Student: I'd like to begin with the surface our nanobody covers on its target, the YokE-like PH domain-containing protein from bacteria. Here are the two chains.

Target sequence: MNEQKLEKQRQNLVERGVLSPDEKLYGSSTINYTEKLVGRIETWNQGGVAIFTDRQVILTKGFSCEYIHIPYSCIKELGKCNQGFFPIGMVITYENRESGEIVTEKISLGKRKKWLQIISEKTGL

Starting binder sequence: QVQLVESGGALVQPGGSLRLSCAASGFTFSIYMARWYRQAPGKEREWVAGMDPLFDLISYEDSVKGRFTISRDDARNTVYLQMNSLKPEDTAVYYCNVESTGDYWGQGTQVTVSS

A model of the two together, with the target as the first chain:
């Protein structure tokens, strides 16, 4: 993704109220939630996008306007998992700021190594 | 003030085609997600298709995949639903929907597929 496309995405997310005006966008990847049936990518709530910023990871679900905001300070555990036979899954355990619950999300995504490294650097995990 | 207006609903025979339009004012489709829903008499409103221009994502409900196509015209600030190979079970009121700072719906447009 070139810098111009990334900045346009950042500005759009700011306009949507998802990012703060001074928040830096590192990038995004399409995801699937691995606790769902493998290959069920056709339902709007089976997949989404992971958005990586200087402050947080944001997960979306399909075409809902539900943005799951996961500040790096809320991430308790970080790990790897498989999506079926493929080693492309990431496990994120975090405290949900709205509910106070500890939640574990299992997602598959491209460039997993890059995103794990970024989260690990931000969290020390 | 956000306003969504659907049009293009009609009575058609099975196998026919229609194109629905959703024109927006006070809102920009090139920035926000757009969705089509439908509601048949006595049934819950169900999602049909969605488009997120931010991530170049388009998706469809299983029963319409391959027959329906969502698209947009940024110059006209309009989202379309091209509906081909229509079946009686596609009969419903079709709604355009956008969620931004609020959840906005159009008035709906009636599609009737009659054998």
């Amino acid at each position: 993704m070139n810098e111009q496309k990334l900045e346009k995405q950042r500005q759009n997310l700011v306009e949507r109220g998802v990012l703060s005006p001074d928040e830096k966008l590192y990038g995004s990847s399409t995801i699937n939630y691995t606790e769902k049936l493998v290959g069920r990518i056709e339902t709007w709530n089976q997949g989404g996008v992971a958005i990586f910023t200087d402050r947080q990871v944001i997960l979306t679900k399909g075409f809902s306007c539900e943005y799951i905001h996961i500040p790096y300070s809320c991430i308790k555990e970080l790990g790897k998992c498989n999506q079926g036979f493929f080693p492309i899954g990431m496990v994120i355990t975090y405290e949900n700021r709205e509910s106070g619950e500890i939640v574990t999300e299992k997602i598959s995504l491209g460039k997993r190594k890059k995103w794990l490294q970024i989260i690990s650097e931000k969290t020390g995990l | 003030q956000v306003q969504l207006v659907e049009s293009g609903g009609a009575l058609v025979q099975p196998g026919g085609s229609l194109r629905l339009s959703c024109a927006a004012s006070g809102f920009t489709f090139s920035i926000y997600m757009a969705r089509w829903y439908r509601q048949a008499p006595g049934k819950e409103r169900e999602w049909v298709a969605g488009m997120d221009p931010l991530f170049d994502l388009i998706s469809y409900e299983d029963s319409v995949k391959g027959r329906f196509t969502i698209s947009r015209d940024d110059a006209r600030n309009t989202v379309y639903l091209q509906m081909n190979s229509l079946k009686p079970e596609d009969t419903a009121v079709y709604y355009c929907n956008v969620e931004s700072t609020g959840d906005y719906w159009g008035q709906g447009t009636q599609v009737t597929v009659s054998s």

Which part of the target does the binder sit on?

Tutor: Two neighboring patches, numbering each chain straight through from its first residue. One is a helix carrying the target's K5, Q9, N12, L13 and R16, a mix of charged, polar and greasy side chains. The other is a strand-and-loop region where the target's F63 and C65 offer something greasier, with V49 and I51 nearby. In the starting binder, L54 and D56 work on the helix, D52 reaches both R16 and F63, and M33, R35, L57 and S59 gather around F63. Bear in mind that the structures and the verdicts I give are all computed; nobody has measured any of them. The starting binder is our first reference.

Student: The first candidate has two replacements, Y to A at position 32 and M to V at position 33. Y32 packs against the target's R16, and M33 against F63 and C65. Could you advise me whether they weaken or strengthen the grip?

Tutor: They strengthen it, by prediction, so this candidate becomes the reference. A32 has only a faint contact with R16, while V33 still covers F63 and C65. L54 also loses its packing on Q9. The contacts don't explain the gain, and the two replacements can't be separated.

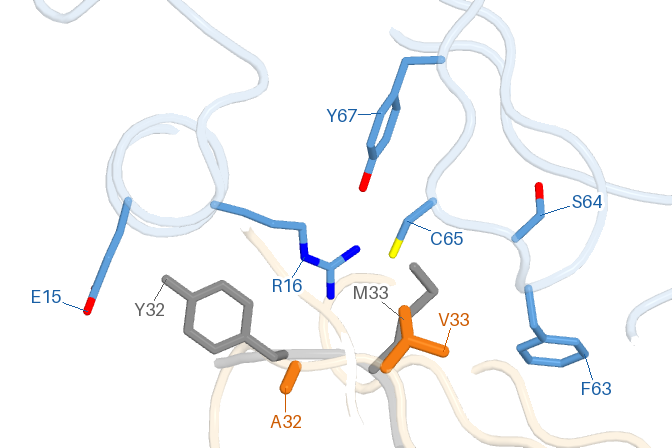
M to V at position 33 and Y to A at position 32, with the old side chains gray, the new ones orange and the target's residues, including R16, F63 and C65, blue. Here and below, any dashes link polar atoms that lie close in one sampled model; only those that persist from model to model count as bonds in the text.

Student: Next, three at once on that reference: A to Y at 32, V to M at 33 and D to M at 52. A32 scarcely meets R16, V33 packs on F63 and C65, and D52 forms a salt bridge with R16 while lying against F63. How would binding shift?

Tutor: It would probably weaken a great deal, so the reference stays. The model gives no dependable pose, so new contacts can't be listed. Methionine has no charge to pair with R16, which may matter, but three replacements moved together.

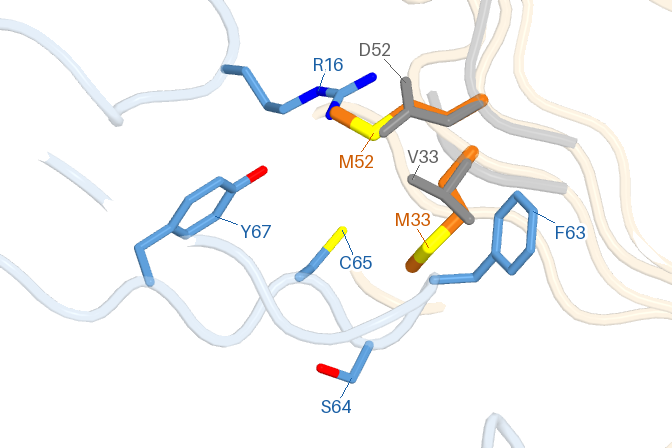
V to M at position 33 and D to M at position 52, laid onto the earlier design's pose near the target's R16, F63 and C65.

Student: Then keep A32 and make only V to M at 33 and D to M at 52. The old contacts are the same: V33 on F63 and C65, D52 on R16 and F63. How do you rate that?

Tutor: Very harmful, most likely; the reference is unchanged. Again the predicted placement is too uncertain to read contacts from. The lost charge at 52 is a possible cause, though M33 arrived with it.

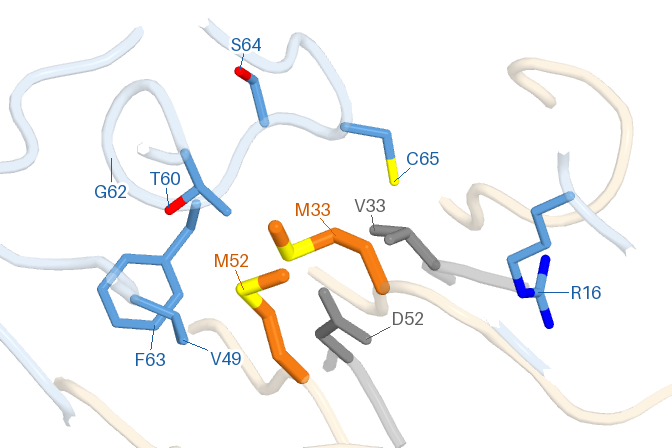
V to M at position 33 and D to M at position 52, with the target's R16, F63, S64 and C65 among the residues drawn.

Student: Assess I to P at 31 with G to S at 50, please. I31 packs on N12, E15 and R16 and makes a backbone hydrogen bond to R16; G50 only brushes F63.

Tutor: Likely to lose much of its affinity, so we keep the reference. No trustworthy pose comes out. Proline's ring stiffens the chain, which could disturb this loop, but S50 may share the blame.

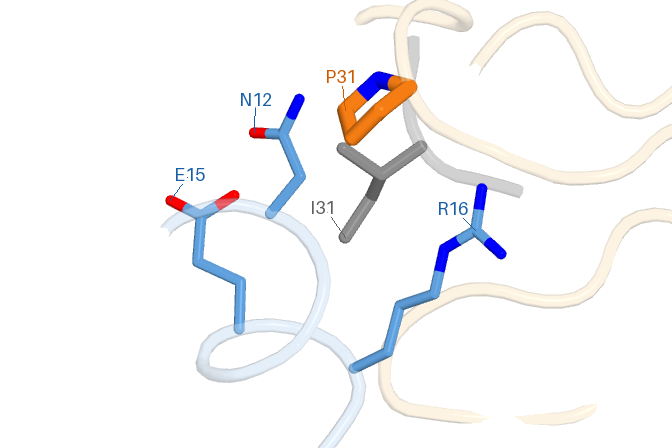
I to P at position 31, beside the target's N12, E15 and R16.

Student: Now L to S at 57 and S to Y at 100. L57 packs on F63, and S100 lightly touches R16. Does this weaken or strengthen the grip?

Tutor: It weakens it severely, according to the model, and the reference stands. The new contacts are unresolved. Serine is smaller and more polar than leucine, so it probably covers the greasy F63 less well; the bulk of Y100 is a second suspect.

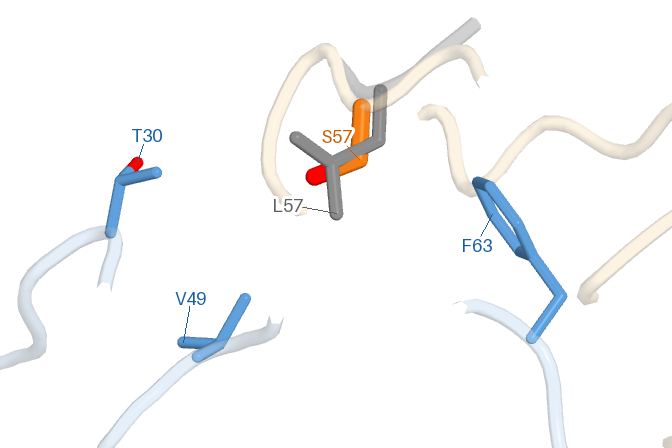
L to S at position 57, near the target's T30, V49 and F63.

Student: What if 57 becomes alanine instead, L to A, along with G to D at 50? L57 still packs on F63, and G50 just grazes it. How would binding shift?

Tutor: It would likely weaken by a wide margin; the reference holds. The pose is unreliable here too. Alanine leaves less side chain to cover F63, and D50 brings a charge close to that greasy ring. Either could plausibly hurt.

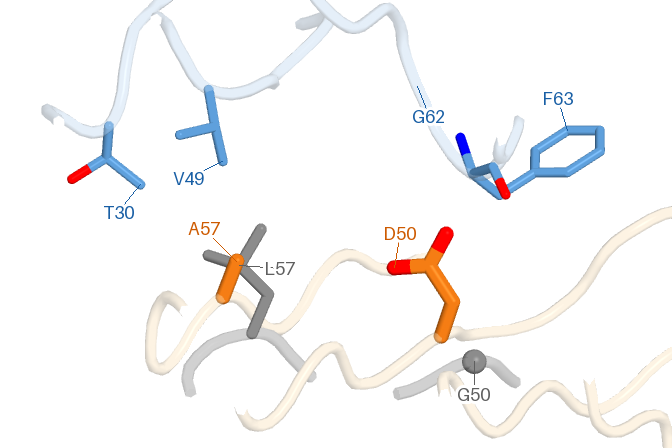
L to A at position 57 and G to D at position 50, near the target's V49, G62 and F63.

Student: Rate a triple: P to I at 53, L to T at 57 and S to T at 100. P53 and S100 each make slight contact with R16, and L57 packs on F63.

Tutor: Strongly harmful, most likely, so nothing is carried forward. The contacts after the change can't be trusted. Threonine is smaller and more polar than leucine, a probable handicap against F63, but the other two replacements cloud the picture.

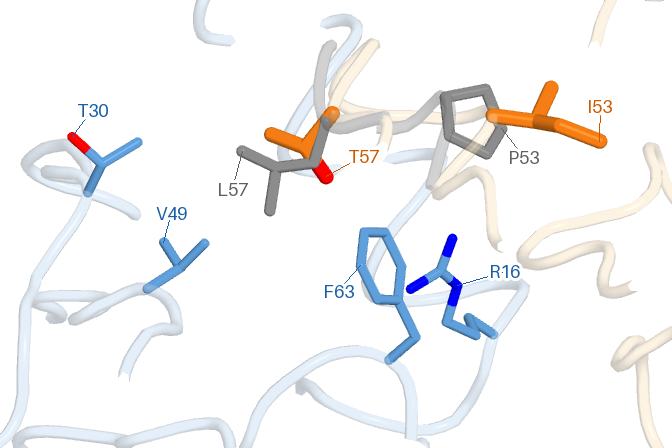
L to T at position 57 and P to I at position 53, laid onto the earlier design's pose near the target's R16, V49 and F63.

Student: Let me try M to G at 51 and E to F at 99. M51 hardly reaches F63, while E99 packs on C65. Is this candidate likely to gain or lose affinity?

Tutor: Likely to lose a lot of it, and the reference remains. No firm pose is available. Phenylalanine swaps a charged side chain for a bulky aromatic one beside C65, which may fit poorly, yet G51 could equally be responsible.

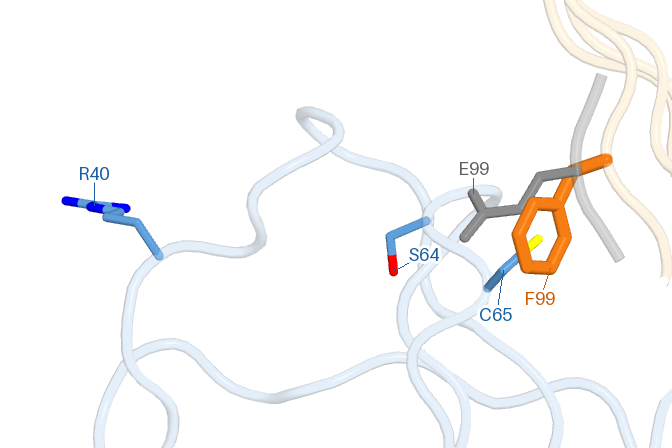
E to F at position 99, with the target's R40, S64 and C65.

Student: Here's another pair: I to F at 31 and V to P at 33. I31 packs on N12, E15 and R16 with a backbone hydrogen bond to R16, and V33 packs on F63 and C65. Weaker or stronger?

Tutor: Weaker, the prediction says, though not by the widest margin; we keep the reference. The new contacts are unclear. Phenylalanine is bulkier than isoleucine and may crowd the helix, but P33 changed too.

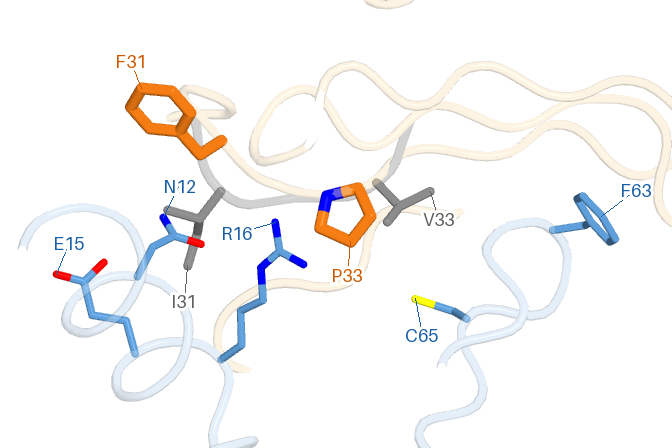
I to F at position 31 and V to P at position 33, near the target's R16, F63 and C65.

Student: How would binding shift with D to V at 52 and T to K at 101? D52 has its salt bridge with R16 and its packing on F63; T101 packs on R16.

Tutor: It would probably weaken sharply, leaving the reference in place. The model can't settle a pose. The pair removes a negative charge near R16 and adds a positive one, so repulsion is a reasonable inference.

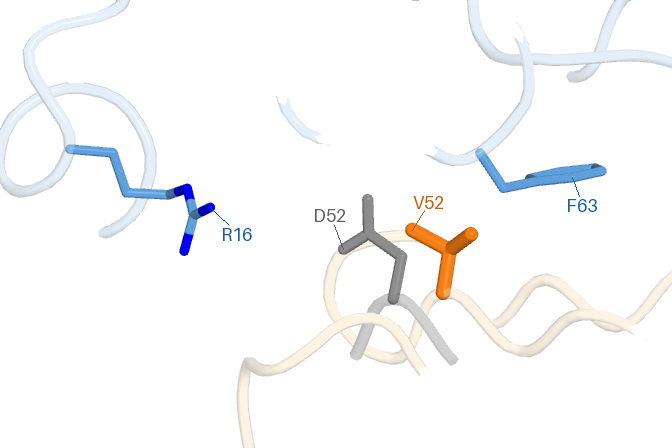
D to V at position 52, near the target's R16 and F63.

Student: Rate V to F at 33, R to G at 35 and L to F at 54. V33 packs on F63 and C65. The R35 side chain hydrogen-bonds to the backbone of F63. L54 makes a backbone hydrogen bond to Q9 and packs on N12, L13 and R16.

Tutor: Very harmful, most likely; the reference doesn't move. The pose is too doubtful for new contacts. Glycine has no side chain to replace R35's hydrogen bond, one likely cost, while the two added aromatics may be others.

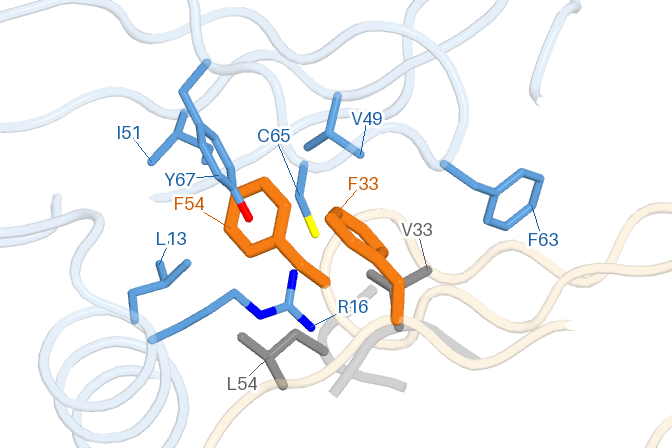
L to F at position 54 and V to F at position 33, laid onto the earlier design's pose near the target's L13, R16, F63 and C65.

Student: Then P to E at 53 and S to L at 59. P53 skims R16, and S59 packs on F63. Does the candidate gain or lose affinity?

Tutor: It likely loses a great deal, so the reference stays put. No clear set of contacts emerges. A negative E53 might have been expected to suit R16, but any such benefit doesn't show. L59 is larger than serine and may crowd F63.

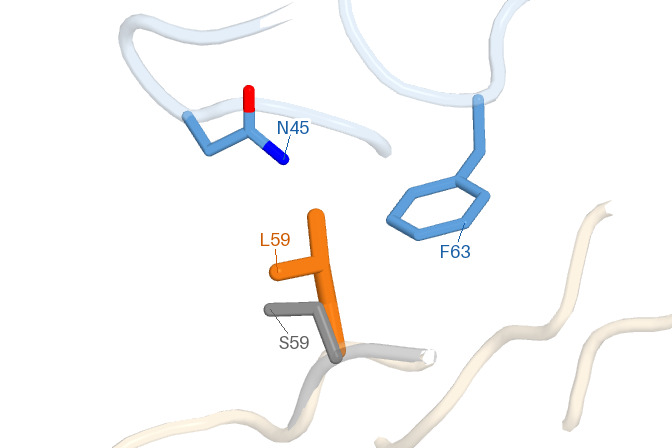
S to L at position 59, laid onto the earlier design's pose near the target's N45 and F63.

Student: Three more: P to L at 53, L to H at 54 and L to V at 57. P53 barely meets R16, L54 has the backbone bond to Q9 and packs on N12, L13 and R16, and L57 packs on F63. Weaker or stronger?

Tutor: Much weaker, by prediction, with no change of reference. The contacts can't be read. Histidine is more polar than leucine, a likely poor match for L13, and V57 is smaller than L57, but no single culprit can be named.

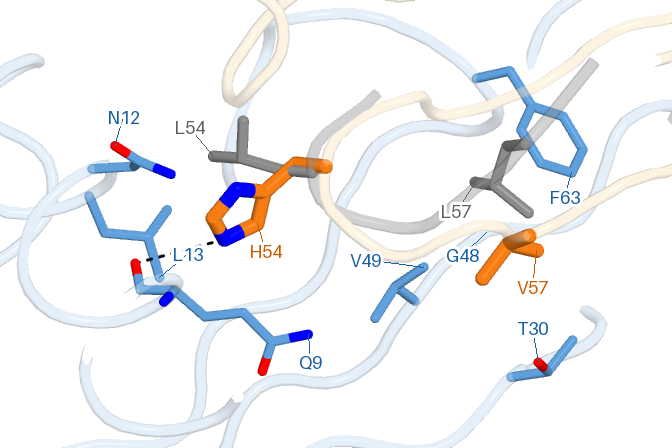
L to H at position 54 and L to V at position 57, near the target's Q9, L13, V49 and F63.

Student: How would binding shift with D to G at 52 and D to N at 103? D52 pairs with R16 and packs on F63; D103 has no steady target contact.

Tutor: It would likely weaken badly, and we hold the reference. The resulting pose is uncertain. Glycine removes both the charge and the bulk of D52, the more obvious loss, though N103 isn't cleared.

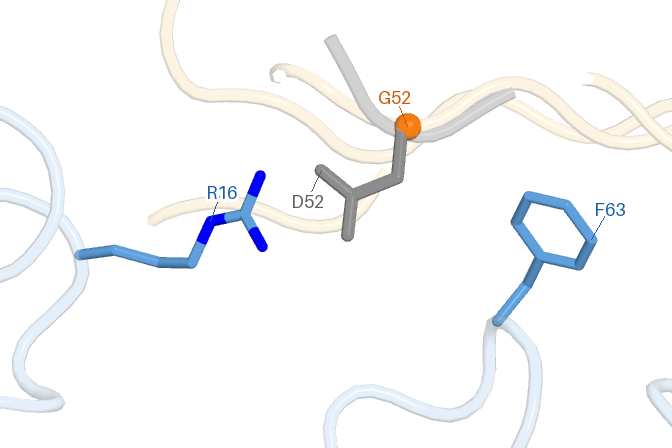
D to G at position 52, laid onto the earlier design's pose near the target's R16 and F63.

Student: Rate A to H at 32 with V to I at 33. A32 only just touches R16, and V33 packs on F63 and C65.

Tutor: Severely harmful, most likely; the reference is kept. The contacts are undetermined. Both side chains grow, so crowding is possible, but the old contacts don't really explain so large a drop.

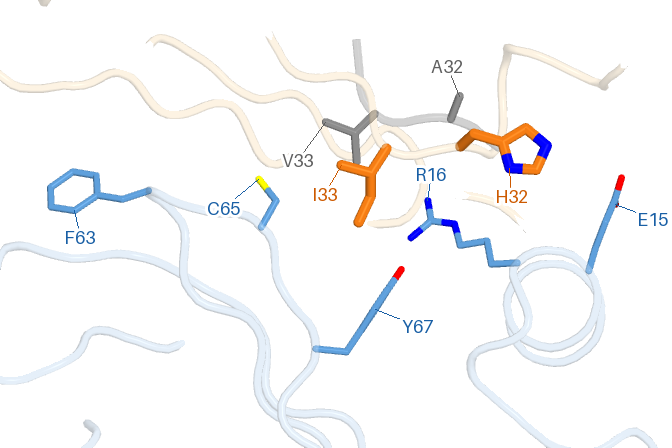
V to I at position 33 and A to H at position 32, near the target's R16, F63, C65 and Y67.

Student: Let me return to A to Y at 32 and D to M at 52, this time leaving V33 alone. A32 has that faint touch on R16; D52 has the salt bridge with R16 and packs on F63. Gain or loss?

Tutor: A likely gain in affinity, so this is our new reference. Y32 packs on R16 and C65, and M52 keeps the contact with F63 without the salt bridge. V33 adds S64, L54 regains Q9, and the E99 side chain hydrogen-bonds to the backbone of C65. I31 gives up its packing on N12 and E15 and its backbone bond to R16. The larger, aromatic Y32 probably helps cover the target, but M52 came with it. Compare the earlier triple: it differs from this candidate only in having M33, and it was predicted to be far worse than the reference of its day.

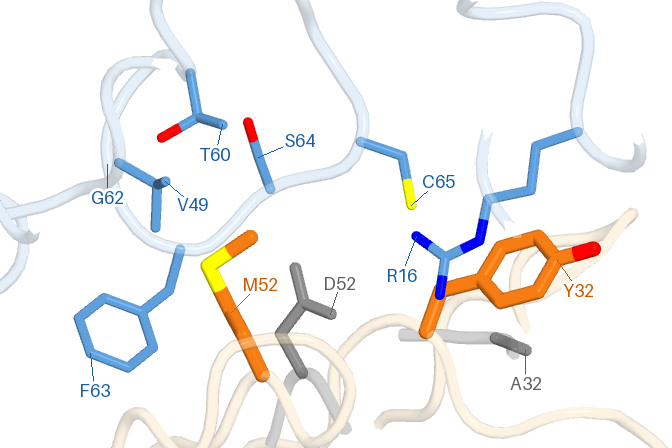
D to M at position 52 and A to Y at position 32, near the target's R16, F63, S64 and C65.

Student: On this new reference, take V to M at 33 and L to S at 57. V33 packs on F63 and S64, L57 on F63. Does the grip weaken or strengthen?

Tutor: It weakens greatly, in the model's view, and the reference stays. No dependable contacts result. M33 alone on this background is that earlier triple, which also did badly, so M33 is a likely contributor. The smaller, polar S57 may add to the harm.

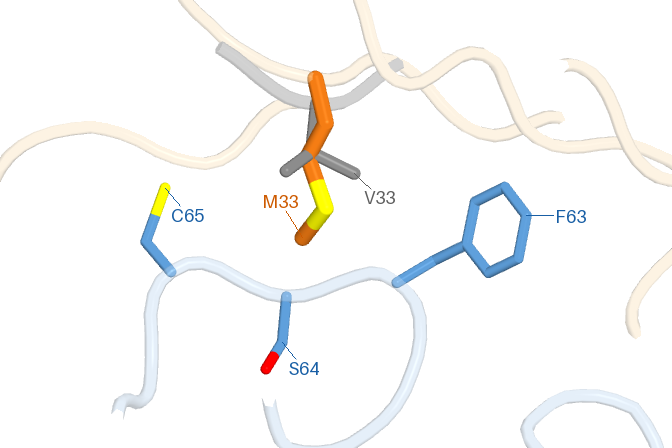
V to M at position 33, laid onto the earlier design's pose near the target's F63, S64 and C65.

Student: Suppose M33 comes with a different partner: V to M at 33, L to F at 57 and D to S at 103. V33 packs on F63 and S64, L57 on F63, and D103 on nothing steady. How would binding shift?

Tutor: It would probably strengthen, so all three are carried forward. M33 packs on F63 and C65, while F57 spreads over T30, G47, G48, V49 and F63. S103 still has no steady contact. Y32 gains a hydrogen bond to Y67, and R35 and W47 now pack on F63. In exchange, Y32 loses C65, L54 loses L13, and E99 loses its hydrogen bond. The broad aromatic F57 is a likely source of the gain. Since M33 alone fared badly here, F57, S103 or both must be offsetting it in the model.

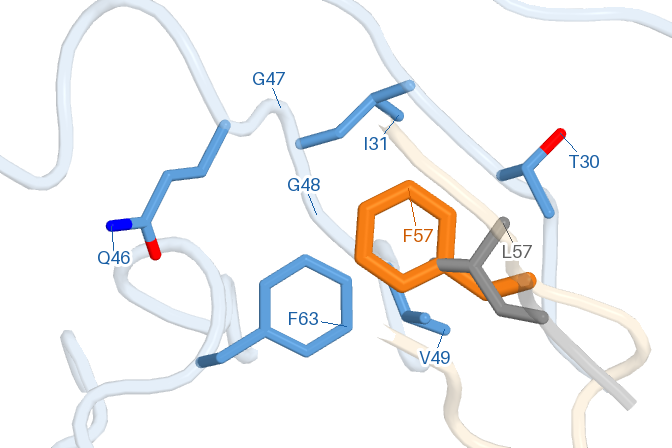
L to F at position 57, near the target's T30, G47, G48, V49 and F63.

Student: And G to S at 50, F to I at 55 and S to L at 100? G50 grazes F63, F55 packs on Q9, L13, S28 and V49, and S100 makes a backbone hydrogen bond to R16. How do you rate them?

Tutor: Highly harmful, most likely, so the reference stands. The new pose can't be relied on. Isoleucine lacks the aromatic ring that F55 lays across those four residues, a probable loss, but S50 and L100 may contribute.

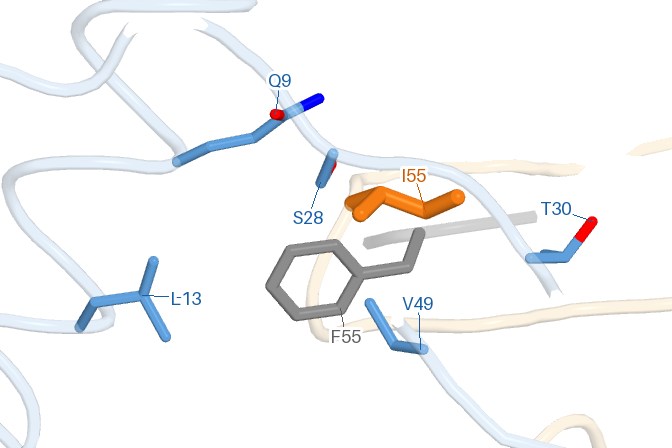
F to I at position 55, near the target's Q9, L13, S28 and V49.

Student: So which design finishes on top?

Tutor: The one with M33, F57 and S103 added to Y32 and M52. Against the starting binder, the net changes are D to M at 52, L to F at 57 and D to S at 103. It is predicted to bind far better than the start, with moderate confidence in its interface.

Final binder sequence: QVQLVESGGALVQPGGSLRLSCAASGFTFSIYMARWYRQAPGKEREWVAGMMPLFDFISYEDSVKGRFTISRDDARNTVYLQMNSLKPEDTAVYYCNVESTGSYWGQGTQVTVSS

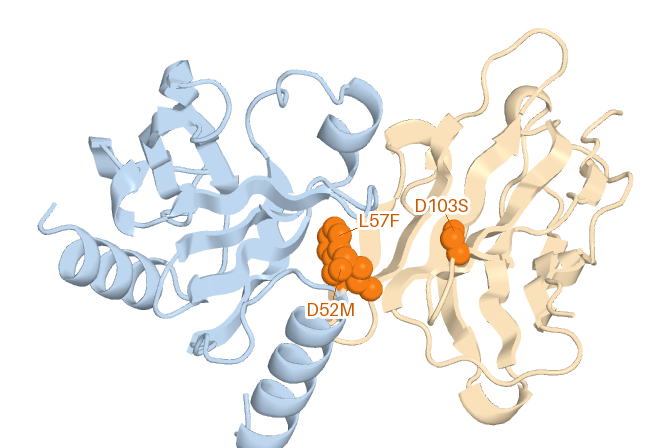
The whole final complex, with the target pale blue, the binder pale orange and the side chains that differ from the start shown as orange spheres.

Student: What does this target want from a binder, then?

Tutor: Above all, the predictions favor good cover over the target's F63. In the final design, M33, R35, W47, M52, F57 and S59 all touch it. Position 57 gives the steadiest lesson: every candidate with serine, alanine, threonine or valine there fell far behind, while the one with phenylalanine gained, though always in company.

Student: And the helix?

Tutor: Keep leucine at 54, whose backbone bonds to Q9, and an aromatic at 55, which packs on Q9 and L13. D56 forms a salt bridge with K5 and was never varied, so its worth is untested. Y32 and the backbone of S100 both engage R16.

Student: Is the acid at 52 needed?

Tutor: Apparently not. Methionine there appears in both gains and losses, so its neighbors matter; valine and glycine appeared only in losses. Position 33 is similar: valine or methionine can serve, but methionine beside Y32 and M52 did well only once F57 and S103 were present.

Student: What should I avoid?

Tutor: The predictions disfavor small or polar side chains at 57, removing R35's side chain, and altering G50, P53, S59, E99 or S100 in the ways tried here. Hold those last warnings loosely, because each of those replacements was tested alongside others.